Side-chain swaps in an antibody Fv against a DUF7352 protein

The target is a DUF7352 domain-containing protein from Listeriaceae: MNWKIYKYELEIKDSQTIDVPAESVVLSIKNQHEKPVLYVLSDLDCERKGYIRIECRGTGHPCTGTEPFEIVETVLLDDGNLVFHFFTHRMPIPYRQSIS

The starting Fv, numbered sequentially along each chain: VH: QVQLQQSGAELVRPGTSVKVSCKASGYLFELFYMEWIKQRPGQGLEWIGVINPRNDNTNYNEKFRVKATLTADKSSSTAYMQLSSLTSDDSAVYFCARQPTFYWGQGTLVTVSA VL: DIVMTQAAPSVPVTPGESVSISCRSSKSLVDSFGFTLLFWFLQRPGQSPQVLIYRVSDRDSGVPDRFSGSGSGTAFTLRISRVEAEDVGVYYCMQDTFDPVTFGSGTRLEIK

The two are predicted to dock like this:
Amino acid sequence: MNWKIYKYELEIKDSQTIDVPAESVVLSIKNQHEKPVLYVLSDLDCERKGYIRIECRGTGHPCTGTEPFEIVETVLLDDGNLVFHFFTHRMPIPYRQSIS
Amino acid sequence: QVQLQQSGAELVRPGTSVKVSCKASGYLFELFYMEWIKQRPGQGLEWIGVINPRNDNTNYNEKFRVKATLTADKSSSTAYMQLSSLTSDDSAVYFCARQPTFYWGQGTLVTVSA
Amino acid sequence: DIVMTQAAPSVPVTPGESVSISCRSSKSLVDSFGFTLLFWFLQRPGQSPQVLIYRVSDRDSGVPDRFSGSGSGTAFTLRISRVEAEDVGVYYCMQDTFDPVTFGSGTRLEIK
Repeated sequence: MNWKIYKYELEIKDSQTIDVPAESVVLSIKNQHEKPVLYVLSDLDCERKGYIRIECRGTGHPCTGTEPFEIVETVLLDDGNLVFHFFTHRMPIPYRQSIS
Repeated sequence: QVQLQQSGAELVRPGTSVKVSCKASGYLFELFYMEWIKQRPGQGLEWIGVINPRNDNTNYNEKFRVKATLTADKSSSTAYMQLSSLTSDDSAVYFCARQPTFYWGQGTLVTVSA
Repeated sequence: DIVMTQAAPSVPVTPGESVSISCRSSKSLVDSFGFTLLFWFLQRPGQSPQVLIYRVSDRDSGVPDRFSGSGSGTAFTLRISRVEAEDVGVYYCMQDTFDPVTFGSGTRLEIK
């Protein structure tokens, strides 16, 4: 095992995915230099590809998607004038969709 | 090396309960989900459910929601599946498998016999 | 539940030849992000299932390149070229897009 922490700059948009090794664990989402940054612990020896789902919503906006997220992080930008709530899972593929 | 070592074969009577264990090694147990799968001849493979060992949250296949109870013990790095009110339909091999790469245990044969 | 159909319960093959195994789903397996979470497993006699292919066509670590997966939407194929005696077993497809996870009924590869 060869575990290291990497960071990924996130976009401000409702939904995105981040390509990572399948053996990856989300640590946090933080503000770094006015950008939301995802921190991920990854096993660099893992060759299998995975991805991390990220949802983002502003305060007071509709919050659709009622799936349980393991991690919710609020990021303050522009001296607190912009507030974004990021939703994700600890592991890259923990989410299964409902049939409908 | 990721390894999942399951408990040994069980021969049990109808109406009783059984608890199958799955001991994990070679990784940080609480960071990864554990799945359970049933295999019967003629019935193929059926997904029972999943547990998050960090917070004990579970999600069950509705077919097994009453039959199976999934638990985890972080201190021993062991996942458990308890089957209740056993009938002959519960006779099967049961596997644990770890997400996301689906490392499989060796399987545990449960035989329900009068 | 999503029904996974493997129409052939067994496929005979001569060693050194190629074979294809089919799997169909009752609904498109494409998730909301455009990923198709379709797996192929091999279960050799007396053993646990082993992942061969994930996300339709990506081979797992250590899986020989004579195994290949293809397909999209609702129709998927596992191709095995230059079949060897050790390839004998039951091949299952599995979908991981929708709750609950469901498996195909399996296709047994037999040496004729």

Every structure and binding effect described here is computed, not measured.

Trial 1 makes heavy-chain N57→L and light-chain F98→Y, and predicted binding is about the same as at the start. Neither residue at 57 holds a steady target contact, and the tyrosine lies against target Q97 and I99 just as the phenylalanine does. The start remains the running best.

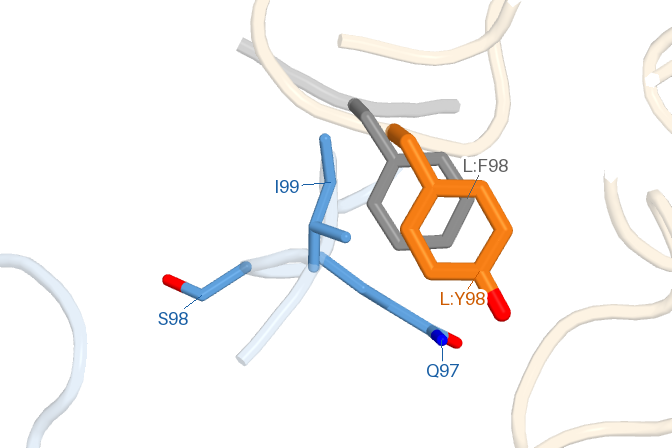
Light-chain F98→Y beside target Q97, S98 and I99, with the old side chain gray, the new one orange and the target blue. Here and below, any dashes link polar atoms that lie close in one sampled model; the discussion ignores those that don't recur across predictions.

Trial 2, heavy-chain T101→F with light-chain L37→D, scores about level with the running best and is not kept. Position 101 gives up hydrogen bonds to target E23 and R48, while position 37 goes from grazing target Y51 to resting on P94. The pose shifts, and heavy-chain Y33 trades target E70 and M91 for R96 and I99, so gains may offset losses.

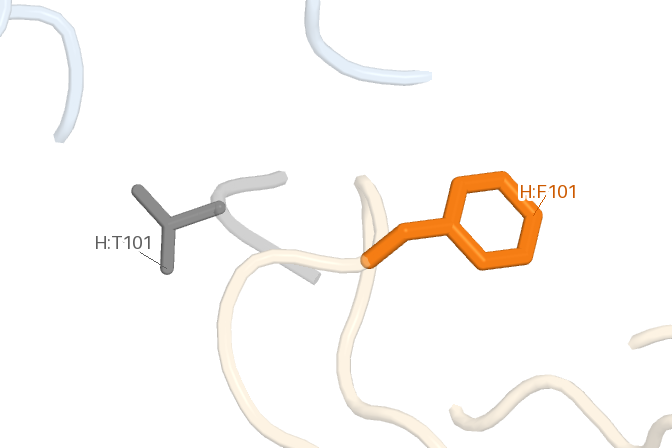
Heavy-chain T101→F, with the old binder laid onto the new pose.

In trial 3, light-chain L37→N and D99→T leave predicted affinity essentially unchanged, and neither is retained. The asparagine finds no steady partner. The threonine preserves the hydrogen bond to target Q97, which runs backbone to backbone and so probably asks little of the side chain.

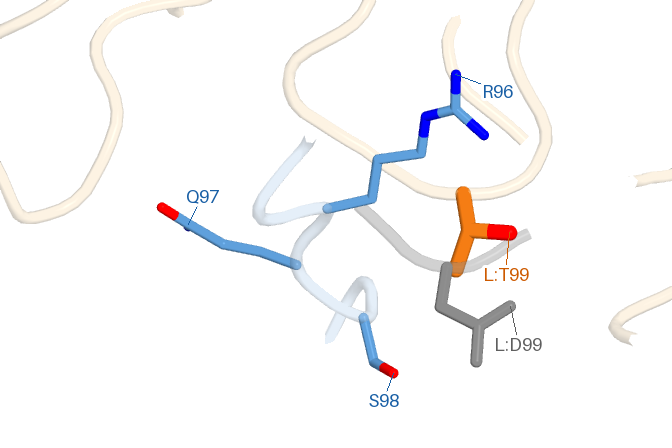
Light-chain D99→T beside target R96, Q97 and S98.

Trial 4 pairs heavy-chain R54→P with F102→N, and predicted binding is weaker. R54 sits against target R90 despite their like charges, and F102 only brushes target R48 and R96. The variant cannot be placed reliably, so its contacts explain nothing, though proline might distort CDR-H2.

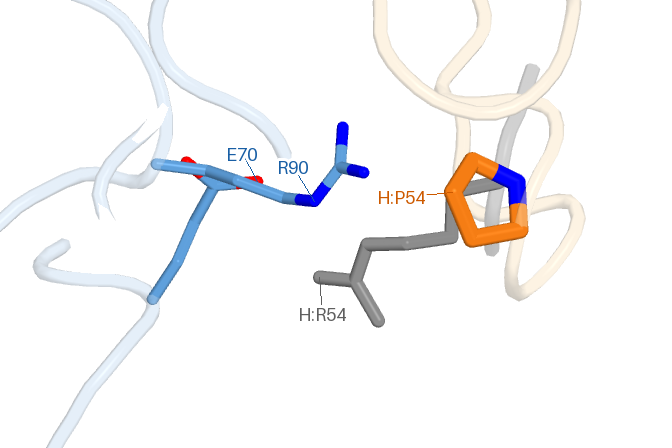
Heavy-chain R54→P near target E70 and R90.

With heavy-chain Y33→V and light-chain F33→N in trial 5, predicted affinity falls sharply. The tyrosine hydrogen-bonds to target E70 and leans on M91, while the phenylalanine covers target S15, T17 and R53. No dependable pose emerges. The smaller residues probably cannot replace those broad aromatic surfaces, although either swap could account for the loss.

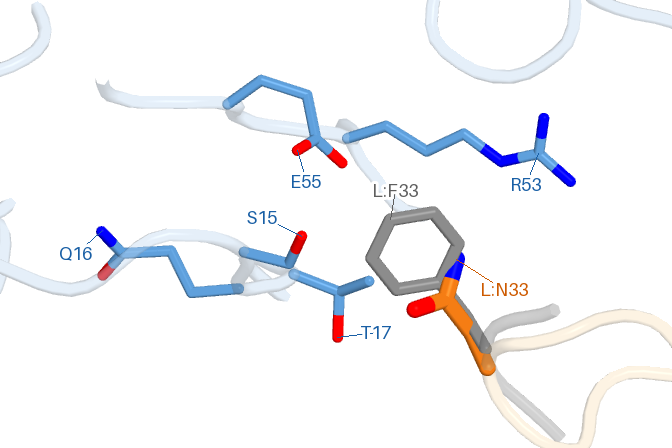
Light-chain F33→N laid onto the earlier pose, near target S15, T17 and R53.

Trial 6, heavy-chain R98→H and P100→L, underperforms the running best in silico. R98 forms a salt bridge with target E23, and P100 rests on target A22. The new pose is uncertain, but a shorter, mostly neutral histidine is a poor substitute in a salt bridge, and losing proline may loosen CDR-H3.

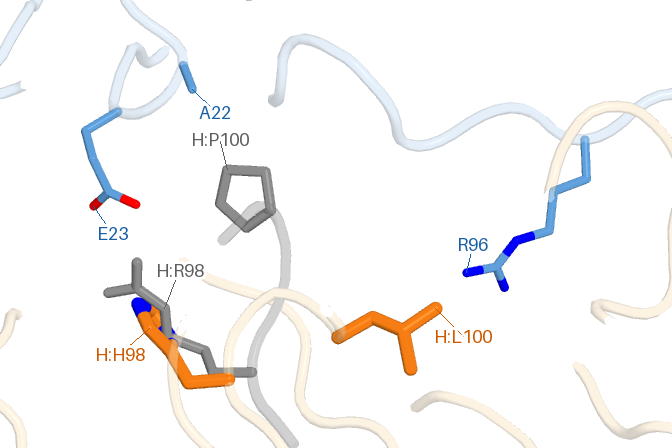
Heavy-chain R98→H and P100→L laid onto the earlier pose, near target A22, E23 and R96.

Trial 7 combines heavy-chain Y33→T with light-chain S32→R, Y54→E and F98→Y, and scores far below the running best, still the starting design. It removes both the ring on target E70 and M91 and the framework tyrosine that lies along target R48 and K49. Those losses are plausible causes, but without a reliable pose they cannot be separated from the swaps beside target Q97.

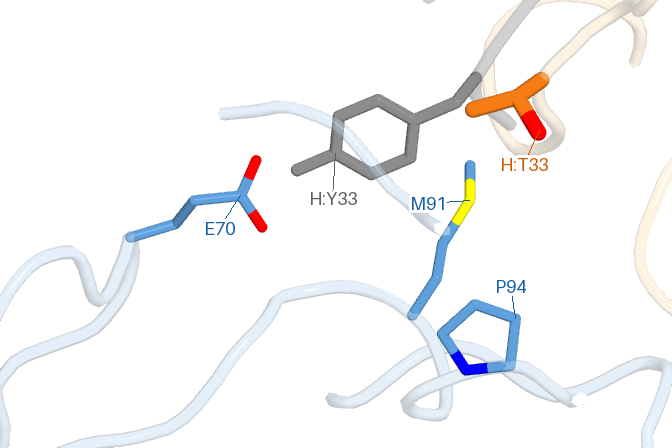
Heavy-chain Y33→T near target E70, M91 and P94.

Trial 8 combines heavy-chain L31→F and N57→L with light-chain L37→D and D99→F, and predicted binding is stronger. Heavy-chain F31 keeps the contact with target V25, and L57 still has no steady partner. Light-chain D37 hydrogen-bonds to target Y51, which leucine only grazes, and touches P94. Light-chain F99 keeps the backbone bond to target Q97 and adds packing against R96. The light-chain contacts look the likelier source of the gain, though no swap is isolated. All four carry forward in the new running best.

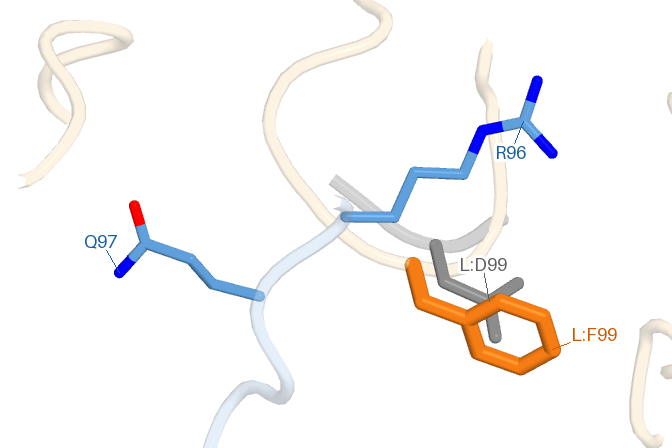
Light-chain D99→F beside target R96 and Q97.

In trial 9, light-chain D37→M and S61→N make predicted affinity fall. Methionine still reaches target P94 but loses the hydrogen bond to Y51, and asparagine loses the serine's bond to target E47. The bond from heavy-chain Y33 to target E70 also disappears. Together, these polar losses probably explain the drop.

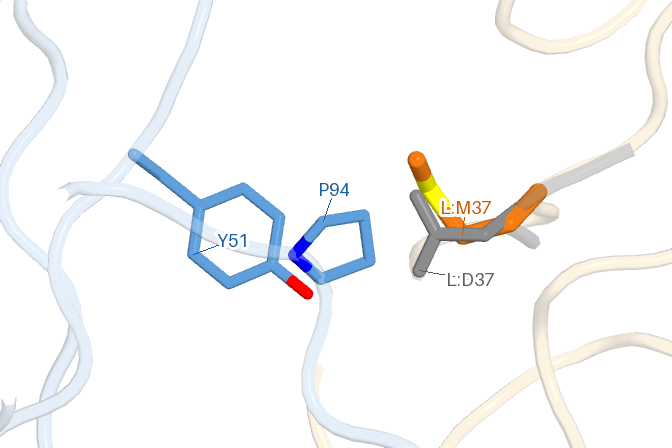
Light-chain D37→M beside target Y51 and P94.

Trial 10 makes heavy-chain F31→V and light-chain R55→V, and predicted binding is much weaker. F31 sits against target V25, whereas R55 only skims target K49 and Y51. Valine may be too short at 31, where leucine and phenylalanine both reach, but the variant has no trustworthy pose and the old contacts hardly explain so large a loss.

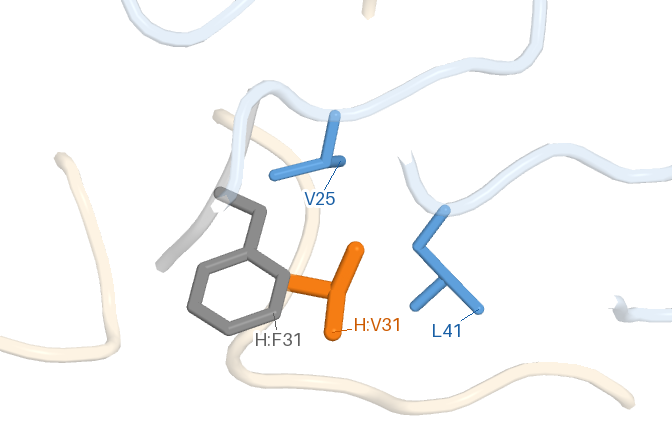
Heavy-chain F31→V near target V25 and L41.

Trial 11, heavy-chain F32→V and P100→Y with light-chain S32→T and F99→T, underperforms heavily in silico. It removes rings lying against target V25, M91 and R96, and puts a bulky one where proline meets target A22; the serine has only a marginal contact to lose. Lost packing or crowding could be responsible, but the complex cannot be modelled with confidence.

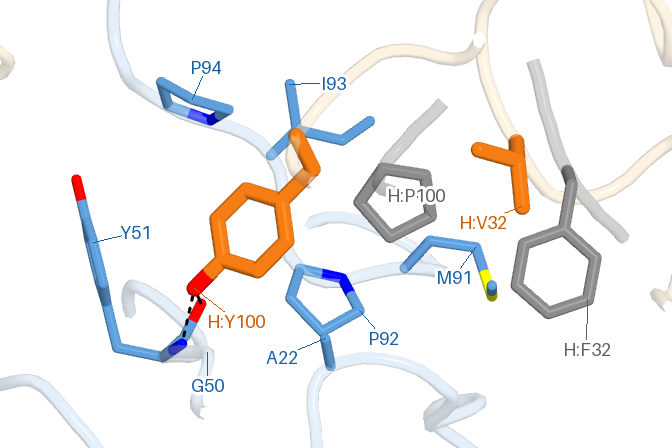
Heavy-chain P100→Y and F32→V, with target residues including A22, Y51 and M91.

Trial 12 makes light-chain S32→E and F35→H, and scores far above the running best. The local contacts say little about why: histidine keeps the packing against target T17 and Y51, and position 32 goes from brushing target Q97 to brushing S15. The pose shifts, however. Heavy-chain N52 and N55 now hydrogen-bond to the backbone of target F69, and the previously idle heavy-chain L57 settles against that residue. This grip may outweigh losses such as the salt bridge from heavy-chain E35 to target R96. Both swaps join the running best.

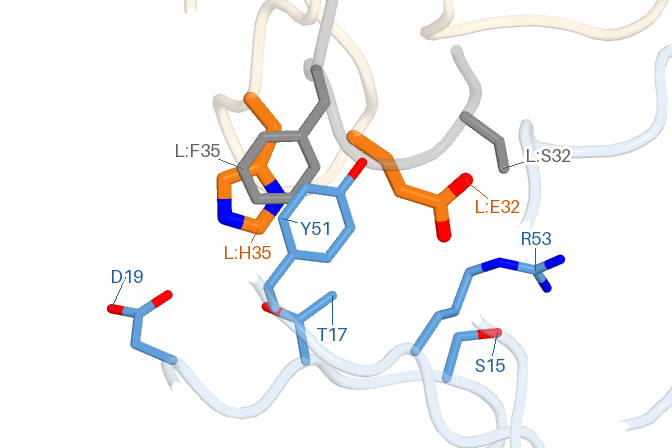
Light-chain S32→E and F35→H near target S15, T17, Y51 and R53.

With heavy-chain F32→L and light-chain E32→R in trial 13, predicted affinity falls steeply. Both new residues replace glancing contacts with firmer ones: leucine meets target M91, and arginine forms a salt bridge with target E55 and hydrogen bonds to G65 and Q97. But the pose moves and CDR-H2 lets go of target F69, which suggests that this grip is worth more than the new contacts.

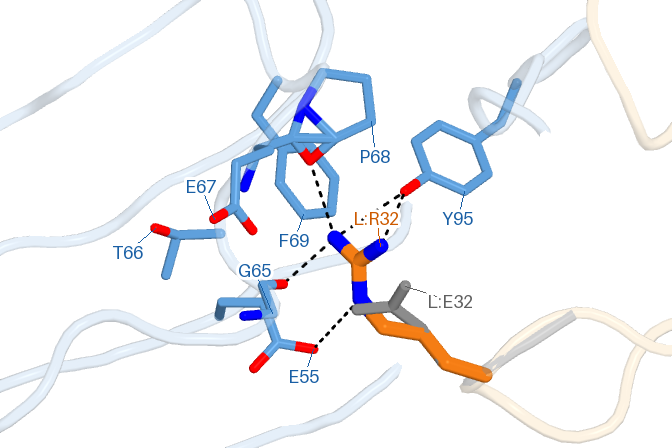
Light-chain E32→R near target E55, G65 and F69, with the old binder laid onto the new pose.

Trial 14, heavy-chain R54→I with light-chain D58→S, scores far below the running best. Isoleucine touches target R90 but lacks the arginine's hydrogen bond to the backbone of target V26, and serine gives up a salt bridge with target K49. Again the pose shifts and the contacts with target F69 vanish, which may contribute to the loss.

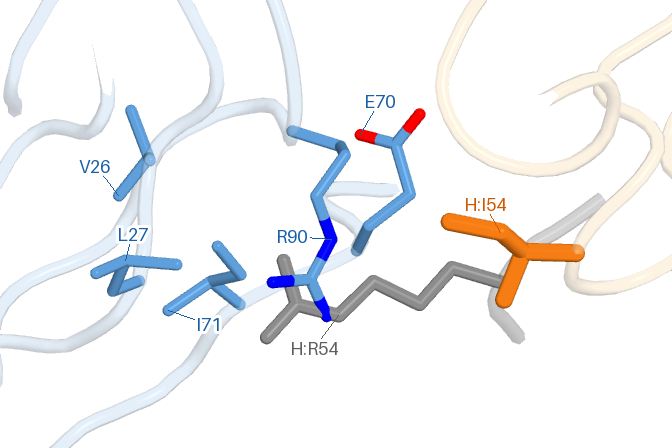
Heavy-chain R54→I near target V26, E70 and R90.

Trial 15 pairs heavy-chain Q99→H with light-chain D96→N, and predicted affinity rises. Histidine keeps the contact with target M91 and adds a hydrogen bond to the backbone of R90, while asparagine stays against target P92. Light-chain E32 also gains a salt bridge with target R53. Either new interaction could help, and both swaps are kept.

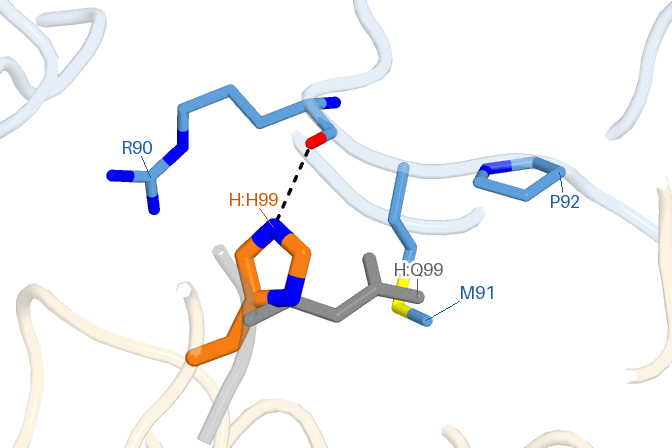
Heavy-chain Q99→H beside target R90, M91 and P92.

That design is the best overall, with a confidently modelled interface and much stronger predicted binding than the start. It carries heavy-chain L31→F, N57→L and Q99→H, and light-chain S32→E, F35→H, L37→D, D96→N and D99→F.

Its sequence is: VH: QVQLQQSGAELVRPGTSVKVSCKASGYLFEFFYMEWIKQRPGQGLEWIGVINPRNDLTNYNEKFRVKATLTADKSSSTAYMQLSSLTSDDSAVYFCARHPTFYWGQGTLVTVSA VL: DIVMTQAAPSVPVTPGESVSISCRSSKSLVDEFGHTDLFWFLQRPGQSPQVLIYRVSDRDSGVPDRFSGSGSGTAFTLRISRVEAEDVGVYYCMQNTFFPVTFGSGTRLEIK

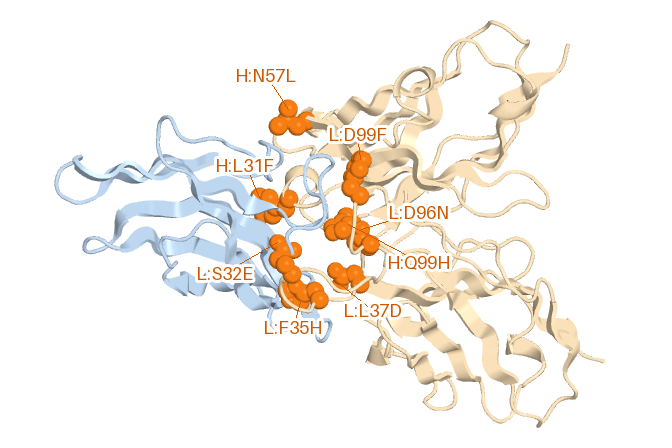
The final complex, with the target pale blue, the binder pale orange and the changed side chains as orange spheres.

The predictions favor a binder that holds the target's F69–E70 and R90–P94 loops, though with swaps always grouped, each position's preference is an inference. On the heavy-chain side, that means tyrosine at 33 over target E70 and M91, and asparagines at 52 and 55 with a hydrophobic 57 around target F69. It also means a large hydrophobe at 31 for target V25, arginines at 54 and 98 for the target's V26 backbone and E23, and a hydrogen-bonding residue at 99 for the target's R90 backbone.

On the light-chain side, they favor rings at 33 and 35 over target T17, tyrosine at 54 along target R48 and K49, and a ring at 99 against target P92–P94. Acids at 32 and 37 suit target R53 and Y51, respectively. They disfavor combinations that shrink the interface aromatics, strip those heavy-chain arginines or put arginine at light-chain 32, and changes that gain a local contact at the cost of the hold on target F69.